Scientist: The target is tRNA pseudouridine(13) synthase TruD from Gammaproteobacteria.

Target sequence: KAKPEHFKVVEELGYDFSGSGEQVMIRIRKTGENTSFVANELAKACGVKSKDVSWAGLKDRHAVTEHWLSVHMPQGKFPNLSLFLAQYPSIEVLAMQRHNKKLRPGDLRGNRFEVVLSEVTDVDDVLRRLAVVAQQGVPNY

Starting nanobody, numbered sequentially rather than by an antibody scheme: QVQLVESGGALVQPGGSLRLSCAASGFTVSSYFIRWYRQAPGKEREWVAGMTQDESFTSYEDSVKGRFTISRDDARNTVYLQMNSLKPEDTAVYYCNVWISRQYWGQGTQVTVSS

Here is the predicted structure of the unmutated complex.
């Protein structure tokens, strides 16, 4: 039997990074992981305190999520994440870039949702679930 | 336009070597985190290697560590994957990848390791 649905949440900040500065912007893809837990573990891997890692918004741990974390690392080198990635096979690093400002809550343009459906047997149920996903993709006012 | 073009894939015998190239245009390879991925028939795409802008961190998937080396030539704007001691399980289409404002992929280059 095919799996029912897959949910992916893709964060879009709506701006580009400066390429320099004391923040290391790290884009991750994670499956089934809590954002604050990942941020704390990333802080350990980078040799910084948890307060030095920030994000723009929490993501549902019951989805595949792509989003940014900012890590305050004024010392100029990118972090070595080899052990972190080995310890957390559910996490993939997609990008690392320098930036001159940390992320703050709400510092995003929005989220894009991708839903994979297979073996659909109840059209009304599928439509109700899609309506919920569509509302989550609307920016907060 | 951001473009990545892989080349160097070939049929080789076990124990052989290949060097793959990823020629980039529309961006400077030394400004971004560049990654190599591969996808074997019937399998999910898997990460193989990555290199940070300042080269302070190079990373490898466990099964290729010690056999594969990522490098780059900034003058040619090209990233390489040197593959030594090739095994049949290394057979796959190899892709390079960069994230700028979104992910960009090359078309891939086929590596086949067979007797």
């Amino acid at each position: 039997k095919a799996k029912p649905e897959h949910f992916k949440v893709v964060e879009e900040l709506g701006y580009d990074f400066s390429g320099s500065g004391e923040q290391v912007m790290i884009r991750i893809r994670k499956t089934g992981e809590n954002t604050s837990f990942v941020a704390n573990e990333l802080a350990k891997a980078c040799g910084v305190k948890s307060k030095d890692v920030s994000w723009a918004g929490l993501k549902d741990r019951h989805a595949v999520t792509e989003h940014w974390l900012s890590v305050h690392m004024p010392q100029g080198k990118f972090p070595n994440l080899s052990l972190f990635l080995a310890q957390y096979p559910s996490i993939e690093v997609l990008a690392m870039q320098r930036h001159n400002k940390k992320l703050r809550p709400g510092d995003l343009r929005g989220n894009r949702f991708e839903v994979v459906l297979s073996e659909v047997t109840d059209v009304d149920d599928v439509l109700r679930r899609l309506a919920v996903v569509a509302q989550q993709g609307v920016p907060n006012y | 336009q951001v473009q990545l073009v892989e080349s160097g894939g070939a049929l080789v015998q076990p124990g052989g070597s290949l060097r793959l190239s990823c020629a980039a245009s529309g961006f400077t390879v030394s400004s971004y985190f560049i990654r190599w991925y591969r996808q074997a028939p019937g399998k999910e795409r898997e990460w193989v290697a990555g290199m940070t802008q300042d080269e302070s961190f190079t990373s490898y998937e466990d099964s290729v560590k010690g056999r594969f080396t990522i490098s780059r030539d900034d003058a040619r704007n090209t990233v390489y994957l040197q593959m030594n001691s090739l095994k049949p399980e290394d057979t796959a289409v190899y892709y390079c990848n960069v994230w700028i404002s979104r992910q960009y992929w090359g078309q891939g280059t086929q590596v086949t390791v067979s007797s």

Colleague: Every structure and binding outcome here is computed, with nothing measured.

Scientist: My claim is that the R35L variant binds better than the starting design, our baseline. Do you agree?

Colleague: I disagree; it is predicted to bind far worse. R35, in CDR1, lies against the target's L94 and hydrogen-bonds to its backbone. Leucine cannot make that bond, which may contribute, but the variant has no reliable pose to inspect.

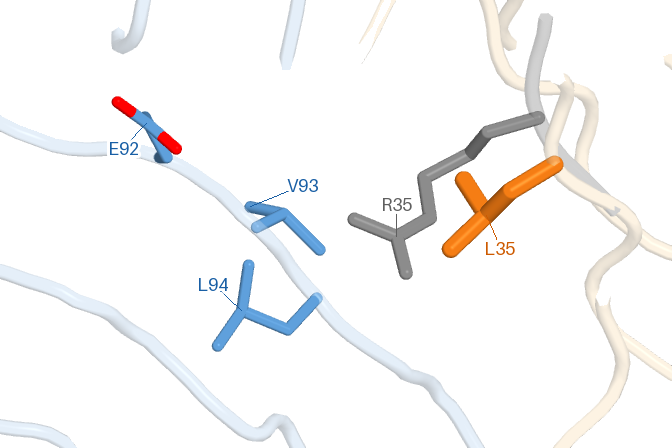
R35L near target E92, V93 and L94, with the old side chain gray, the new one orange and target residues blue. Here and below, any dashes link polar atoms that lie close in one sampled model; the text goes by what most predictions agree on, which may be fewer bonds.

Scientist: Does binding survive S101R intact?

Colleague: Yes, predicted binding is about the same. S101, in CDR3, only grazes the target's D16, while arginine forms a salt bridge with it. The cost of ordering and desolvating a long charged side chain may cancel the benefit. The baseline stays.

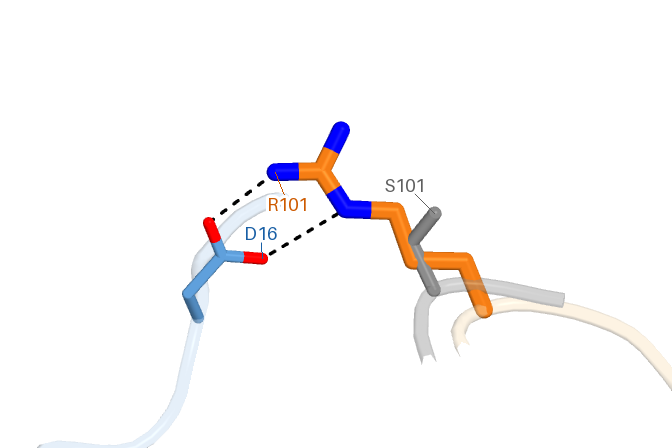
S101R beside target D16.

Scientist: Is this binder improved by Y32M+Q53D?

Colleague: It appears not; predicted binding worsens greatly. Y32, in CDR1, rests on the target's Q97. Q53, in CDR2, touches the target's F78 and hydrogen-bonds to the M96 backbone. The pair removes a ring and puts a shorter, charged side chain beside hydrophobic residues. No dependable pose emerges, and neither replacement can be blamed alone.

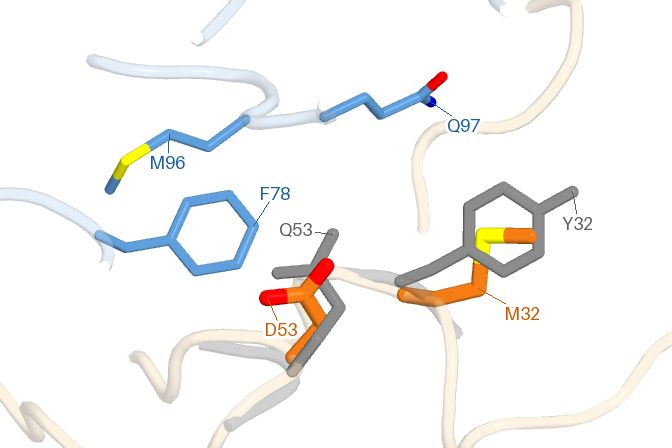
Y32M+Q53D laid onto the baseline pose, with target F78, M96 and Q97.

Scientist: If we swap in R35Y, does the binder hold on any differently?

Colleague: Yes, it is predicted to lose much of its hold, with no convincing placement on the target. A rigid ring may be unable to reproduce arginine's fit against the target's L94 and its backbone.

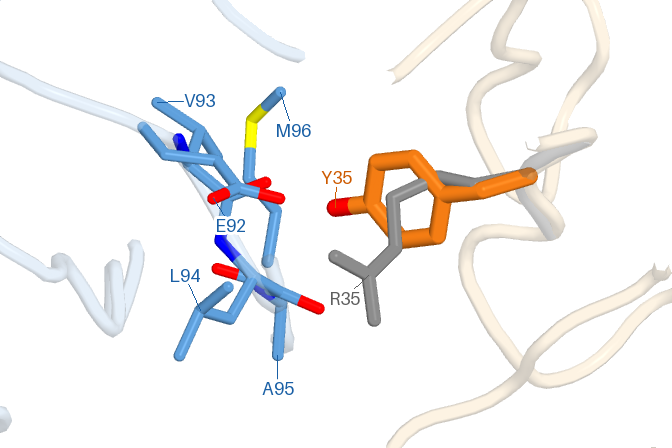
R35Y laid onto the baseline pose, with target E92 through M96.

Scientist: Does D54W render the binder less effective?

Colleague: Yes, far less effective in the prediction. D54, in CDR2, just brushes the target's G76, K77 and F78. Tryptophan might crowd that loop or disturb CDR2 itself, though the pose is too uncertain to tell.

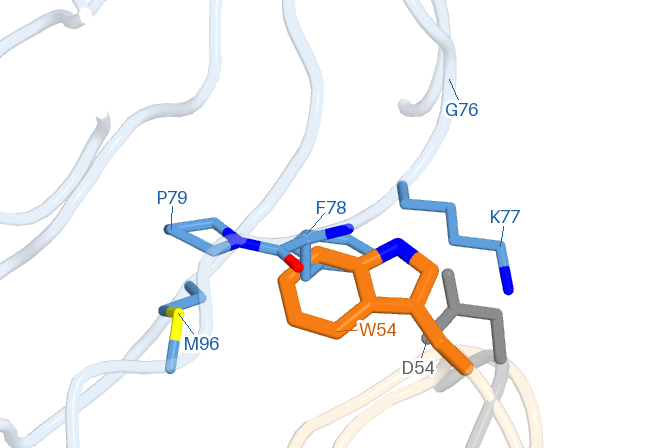
D54W laid onto the baseline pose, with target G76 through P79 and M96.

Scientist: Explain whether F57I gains or loses affinity.

Colleague: It loses a great deal of predicted affinity. F57, in CDR2, lies across the target's N80, L81, S82 and M96. Isoleucine is also hydrophobic, but branches next to the backbone and may fit awkwardly. Without a trustworthy pose, that remains a guess.

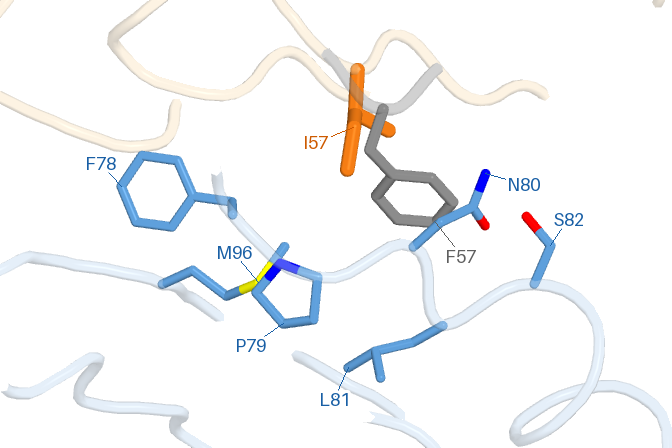
F57I near target F78 through S82 and M96.

Scientist: Suppose I claim T52Y binds better than the baseline.

Colleague: I disagree; it is expected to bind far worse. The small T52, in CDR2, nestles against the target's F78 and M96. Tyrosine may be too bulky there, and the complex no longer settles into a credible arrangement.

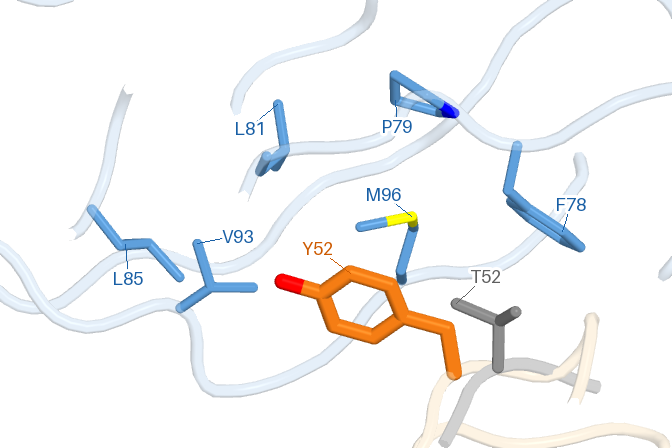
T52Y near target F78, P79, L81 and M96.

Scientist: Does binding survive Q103E?

Colleague: Yes, and it is predicted to improve. Q103, in CDR3, hardly reaches the target's R29 and E66. Glutamate forms a salt bridge with R29, which apparently outweighs the like charge of nearby E66. The binder's S56 also gains contact with target K77, and its W99 with L94, while its Y37 stops packing against E92. Q103E joins the baseline.

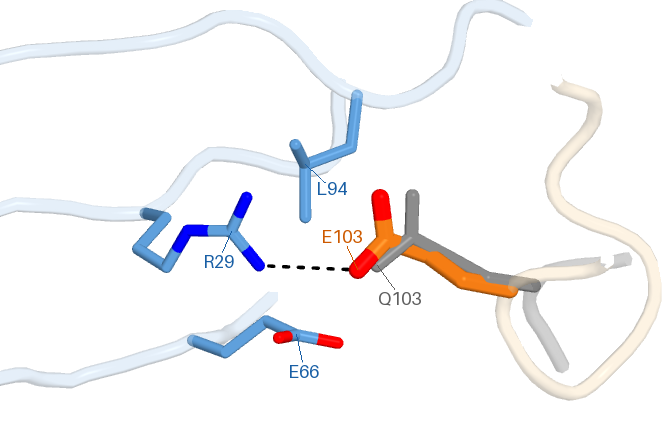
Q103E with target R29, E66 and L94.

Scientist: Does F33S improve this binder?

Colleague: It appears not; computed binding is far worse, with no reliable pose. F33, in CDR1, covers the target strand from V93 to M96. Serine is probably too small and polar to cover that hydrophobic stretch.

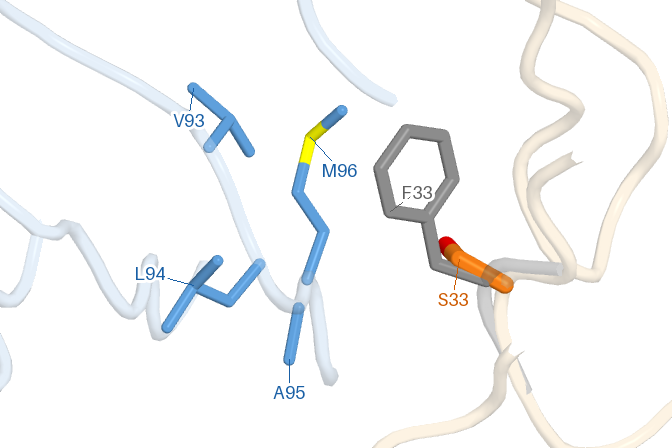
F33S laid onto the baseline pose, with target V93 through M96.

Scientist: If we swap T52Y into this baseline, does the hold change?

Colleague: Yes, it loses hold in the prediction. Tyrosine keeps threonine's contacts with the target's F78 and M96 and adds a hydrogen bond to the P79 backbone. However, the binder's F33, S56 and F57 lose contact with target M96, K77 and L81, respectively. The ring seems to make room at its neighbors' expense.

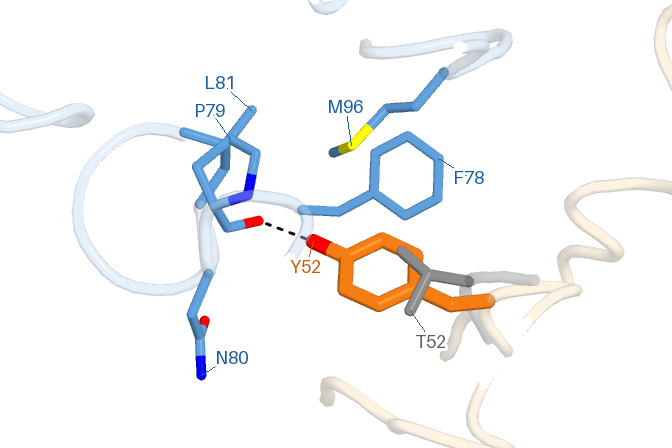
T52Y with target F78 through L81 and M96.

Scientist: Does F33Y+S101Y make the binder less effective?

Colleague: No, it is predicted to be more effective. Y33 keeps the ring's coverage of target V93 through M96. S101 has no stable contact, whereas Y101 leans on the target's D16 and hydrogen-bonds to it. The binder's S59 also meets target S82. The D16 contact is a plausible contributor, but the replacements come together, so neither gets sole credit. Both enter the baseline.

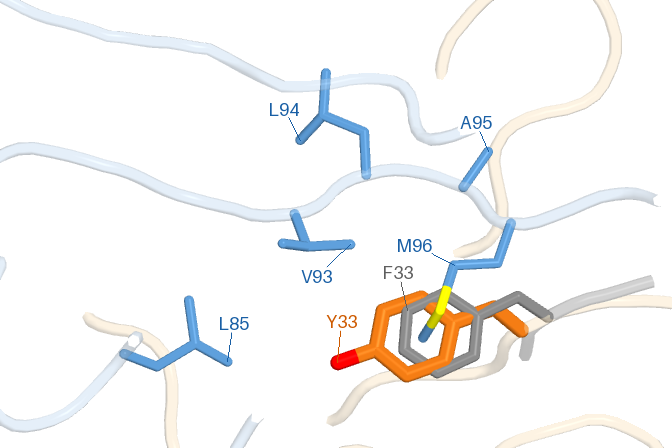
F33Y with target L85 and V93 through M96.

Scientist: Explain whether Y33F+R35I gains or loses affinity.

Colleague: Neither; predicted affinity is roughly conserved. Either ring at 33 covers the same strand. I35 still touches the target's L94 but gives up the backbone hydrogen bond. The binder's W47 shifts from target L85 to E92 and bonds to the V93 backbone, and its D54 bonds to the F78 backbone. Meanwhile its Y37 loses a hydrogen bond to target E92, and its S59 leaves S82. These changes may balance, so arginine's bond is not indispensable in this setting. The baseline stays.

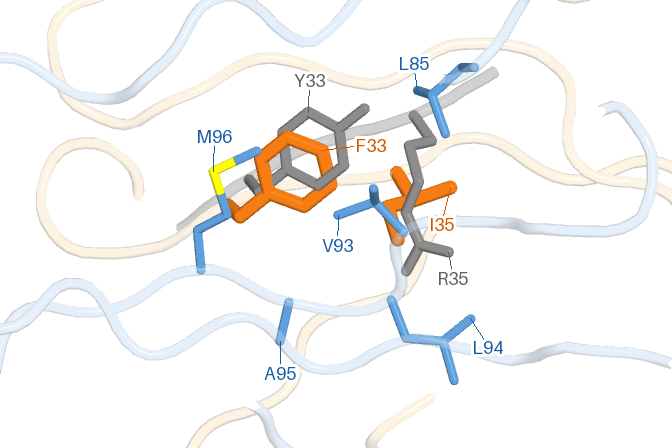
Y33F+R35I with target L85 and V93 through M96.

Scientist: I claim Q53Y is a better binder than the baseline. Agree or disagree?

Colleague: Disagree; it is predicted to bind worse. Tyrosine still touches the target's F78 but loses glutamine's hydrogen bond to the M96 backbone. Aromatic packing seems a poor substitute for that polar anchor.

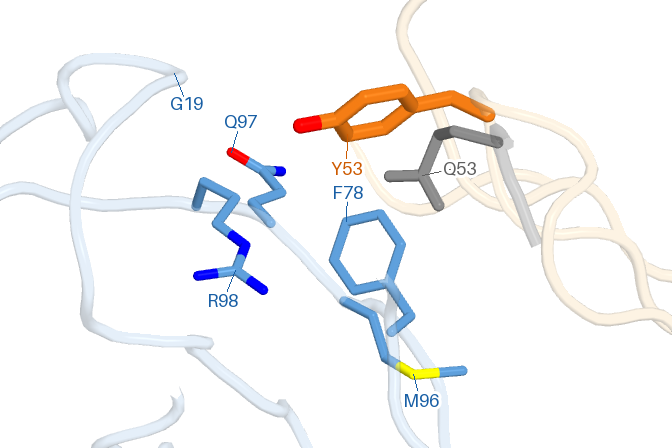
Q53Y near target F78, M96 and Q97.

Scientist: Does binding come through E103Q intact?

Colleague: No, it weakens in the model. Glutamine touches the target's L94 and removes the like-charge pairing with E66, but forfeits the R29 salt bridge. The two side chains are nearly the same size, which suggests that the charge is what helps.

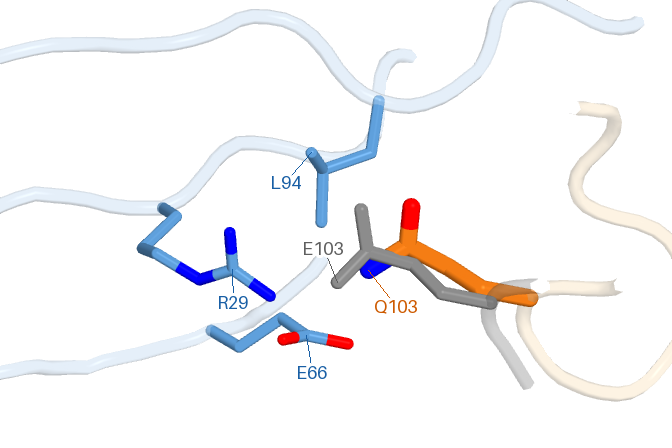
E103Q with target R29, E66 and L94.

Scientist: Is the binder improved by W99Y?

Colleague: It appears not; predicted binding hardly changes. W99, in CDR3, sits against the target's R27, W68, L94 and A95. Tyrosine keeps those contacts and adds a hydrogen bond to R27, perhaps offsetting its smaller ring. W99 stays.

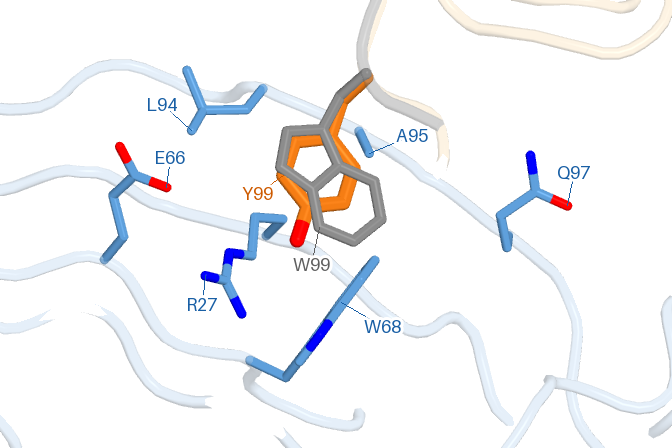
W99Y with target R27, W68, L94 and A95.

Scientist: If we swap in F57Y, does the binder hold on any differently?

Colleague: Not really; the predicted hold is much as before. In this baseline F57 contacts the target's P79, N80, L81 and M96. Tyrosine trades the last two for F78, and the binder's E103 picks up target L94. The exchange looks even, so the baseline stands.

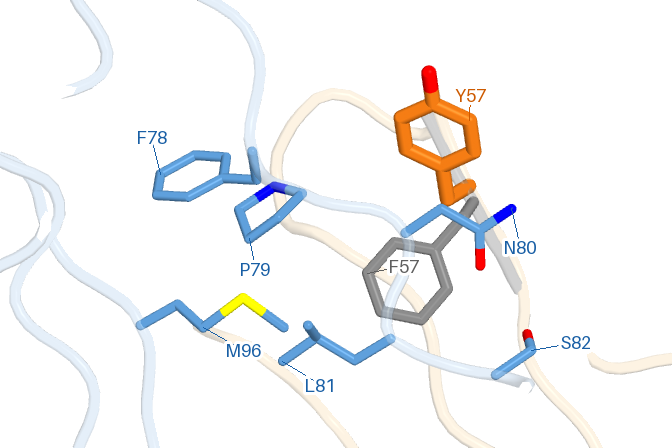
F57Y with target F78 through S82 and M96.

Scientist: Does F57G render the binder less effective?

Colleague: No, more effective, according to the prediction. Glycine gives up the ring's packing and only skims the target's F78, P79, N80 and M96. But the backbones of binder T58 and Y60 now hydrogen-bond to target N80 and S82, respectively. Removing the side chain probably lets this segment approach more closely, which isoleucine and tyrosine would not allow. F57G is carried forward.

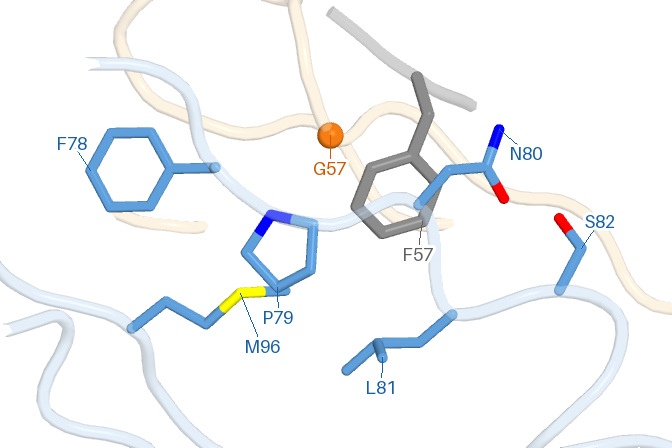
F57G with target F78 through S82 and M96.

Scientist: Which design is best overall?

Colleague: The one carrying F33Y+F57G+S101Y+Q103E. It is predicted to bind far better than the start, with a confidently modelled interface.

Its sequence is: QVQLVESGGALVQPGGSLRLSCAASGFTVSSYYIRWYRQAPGKEREWVAGMTQDESGTSYEDSVKGRFTISRDDARNTVYLQMNSLKPEDTAVYYCNVWIYREYWGQGTQVTVSS

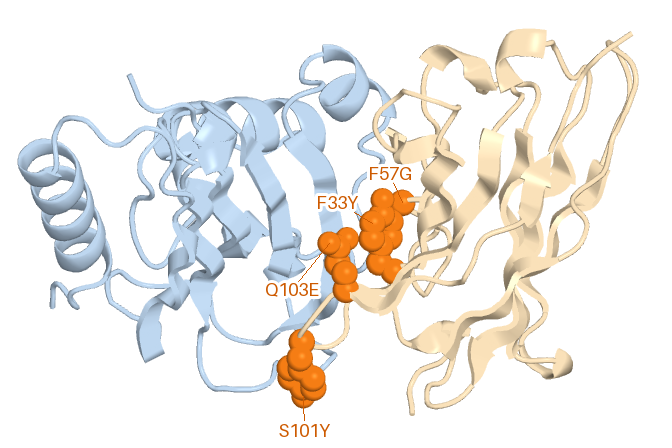
The final complex, with the target pale blue, the binder pale orange and side chains that differ from the start as orange spheres.

Scientist: What does this target want from a binder?

Colleague: The predictions favor covering the target's V93 to M96 strand with phenylalanine or tyrosine at binder position 33, and anchoring to its backbone through R35 and Q53. Isoleucine at 35 is tolerated alongside Y33F in a later baseline.

In CDR3, they favor tryptophan or tyrosine at 99 against target R27 and W68, and glutamate at 103 facing R29. Tyrosine at 101 reaches target D16, though its benefit is seen only together with F33Y. In CDR2, they favor a small threonine at 52 and glycine at 57, with the neighboring binder backbone bonding to target N80 and S82.

They disfavor serine at 33, bulky rings at 52, 53 or 54, isoleucine at 57 and, in the starting design, leucine or tyrosine at 35. A new hydrogen bond or salt bridge does not guarantee a predicted gain, especially when neighboring contacts are lost.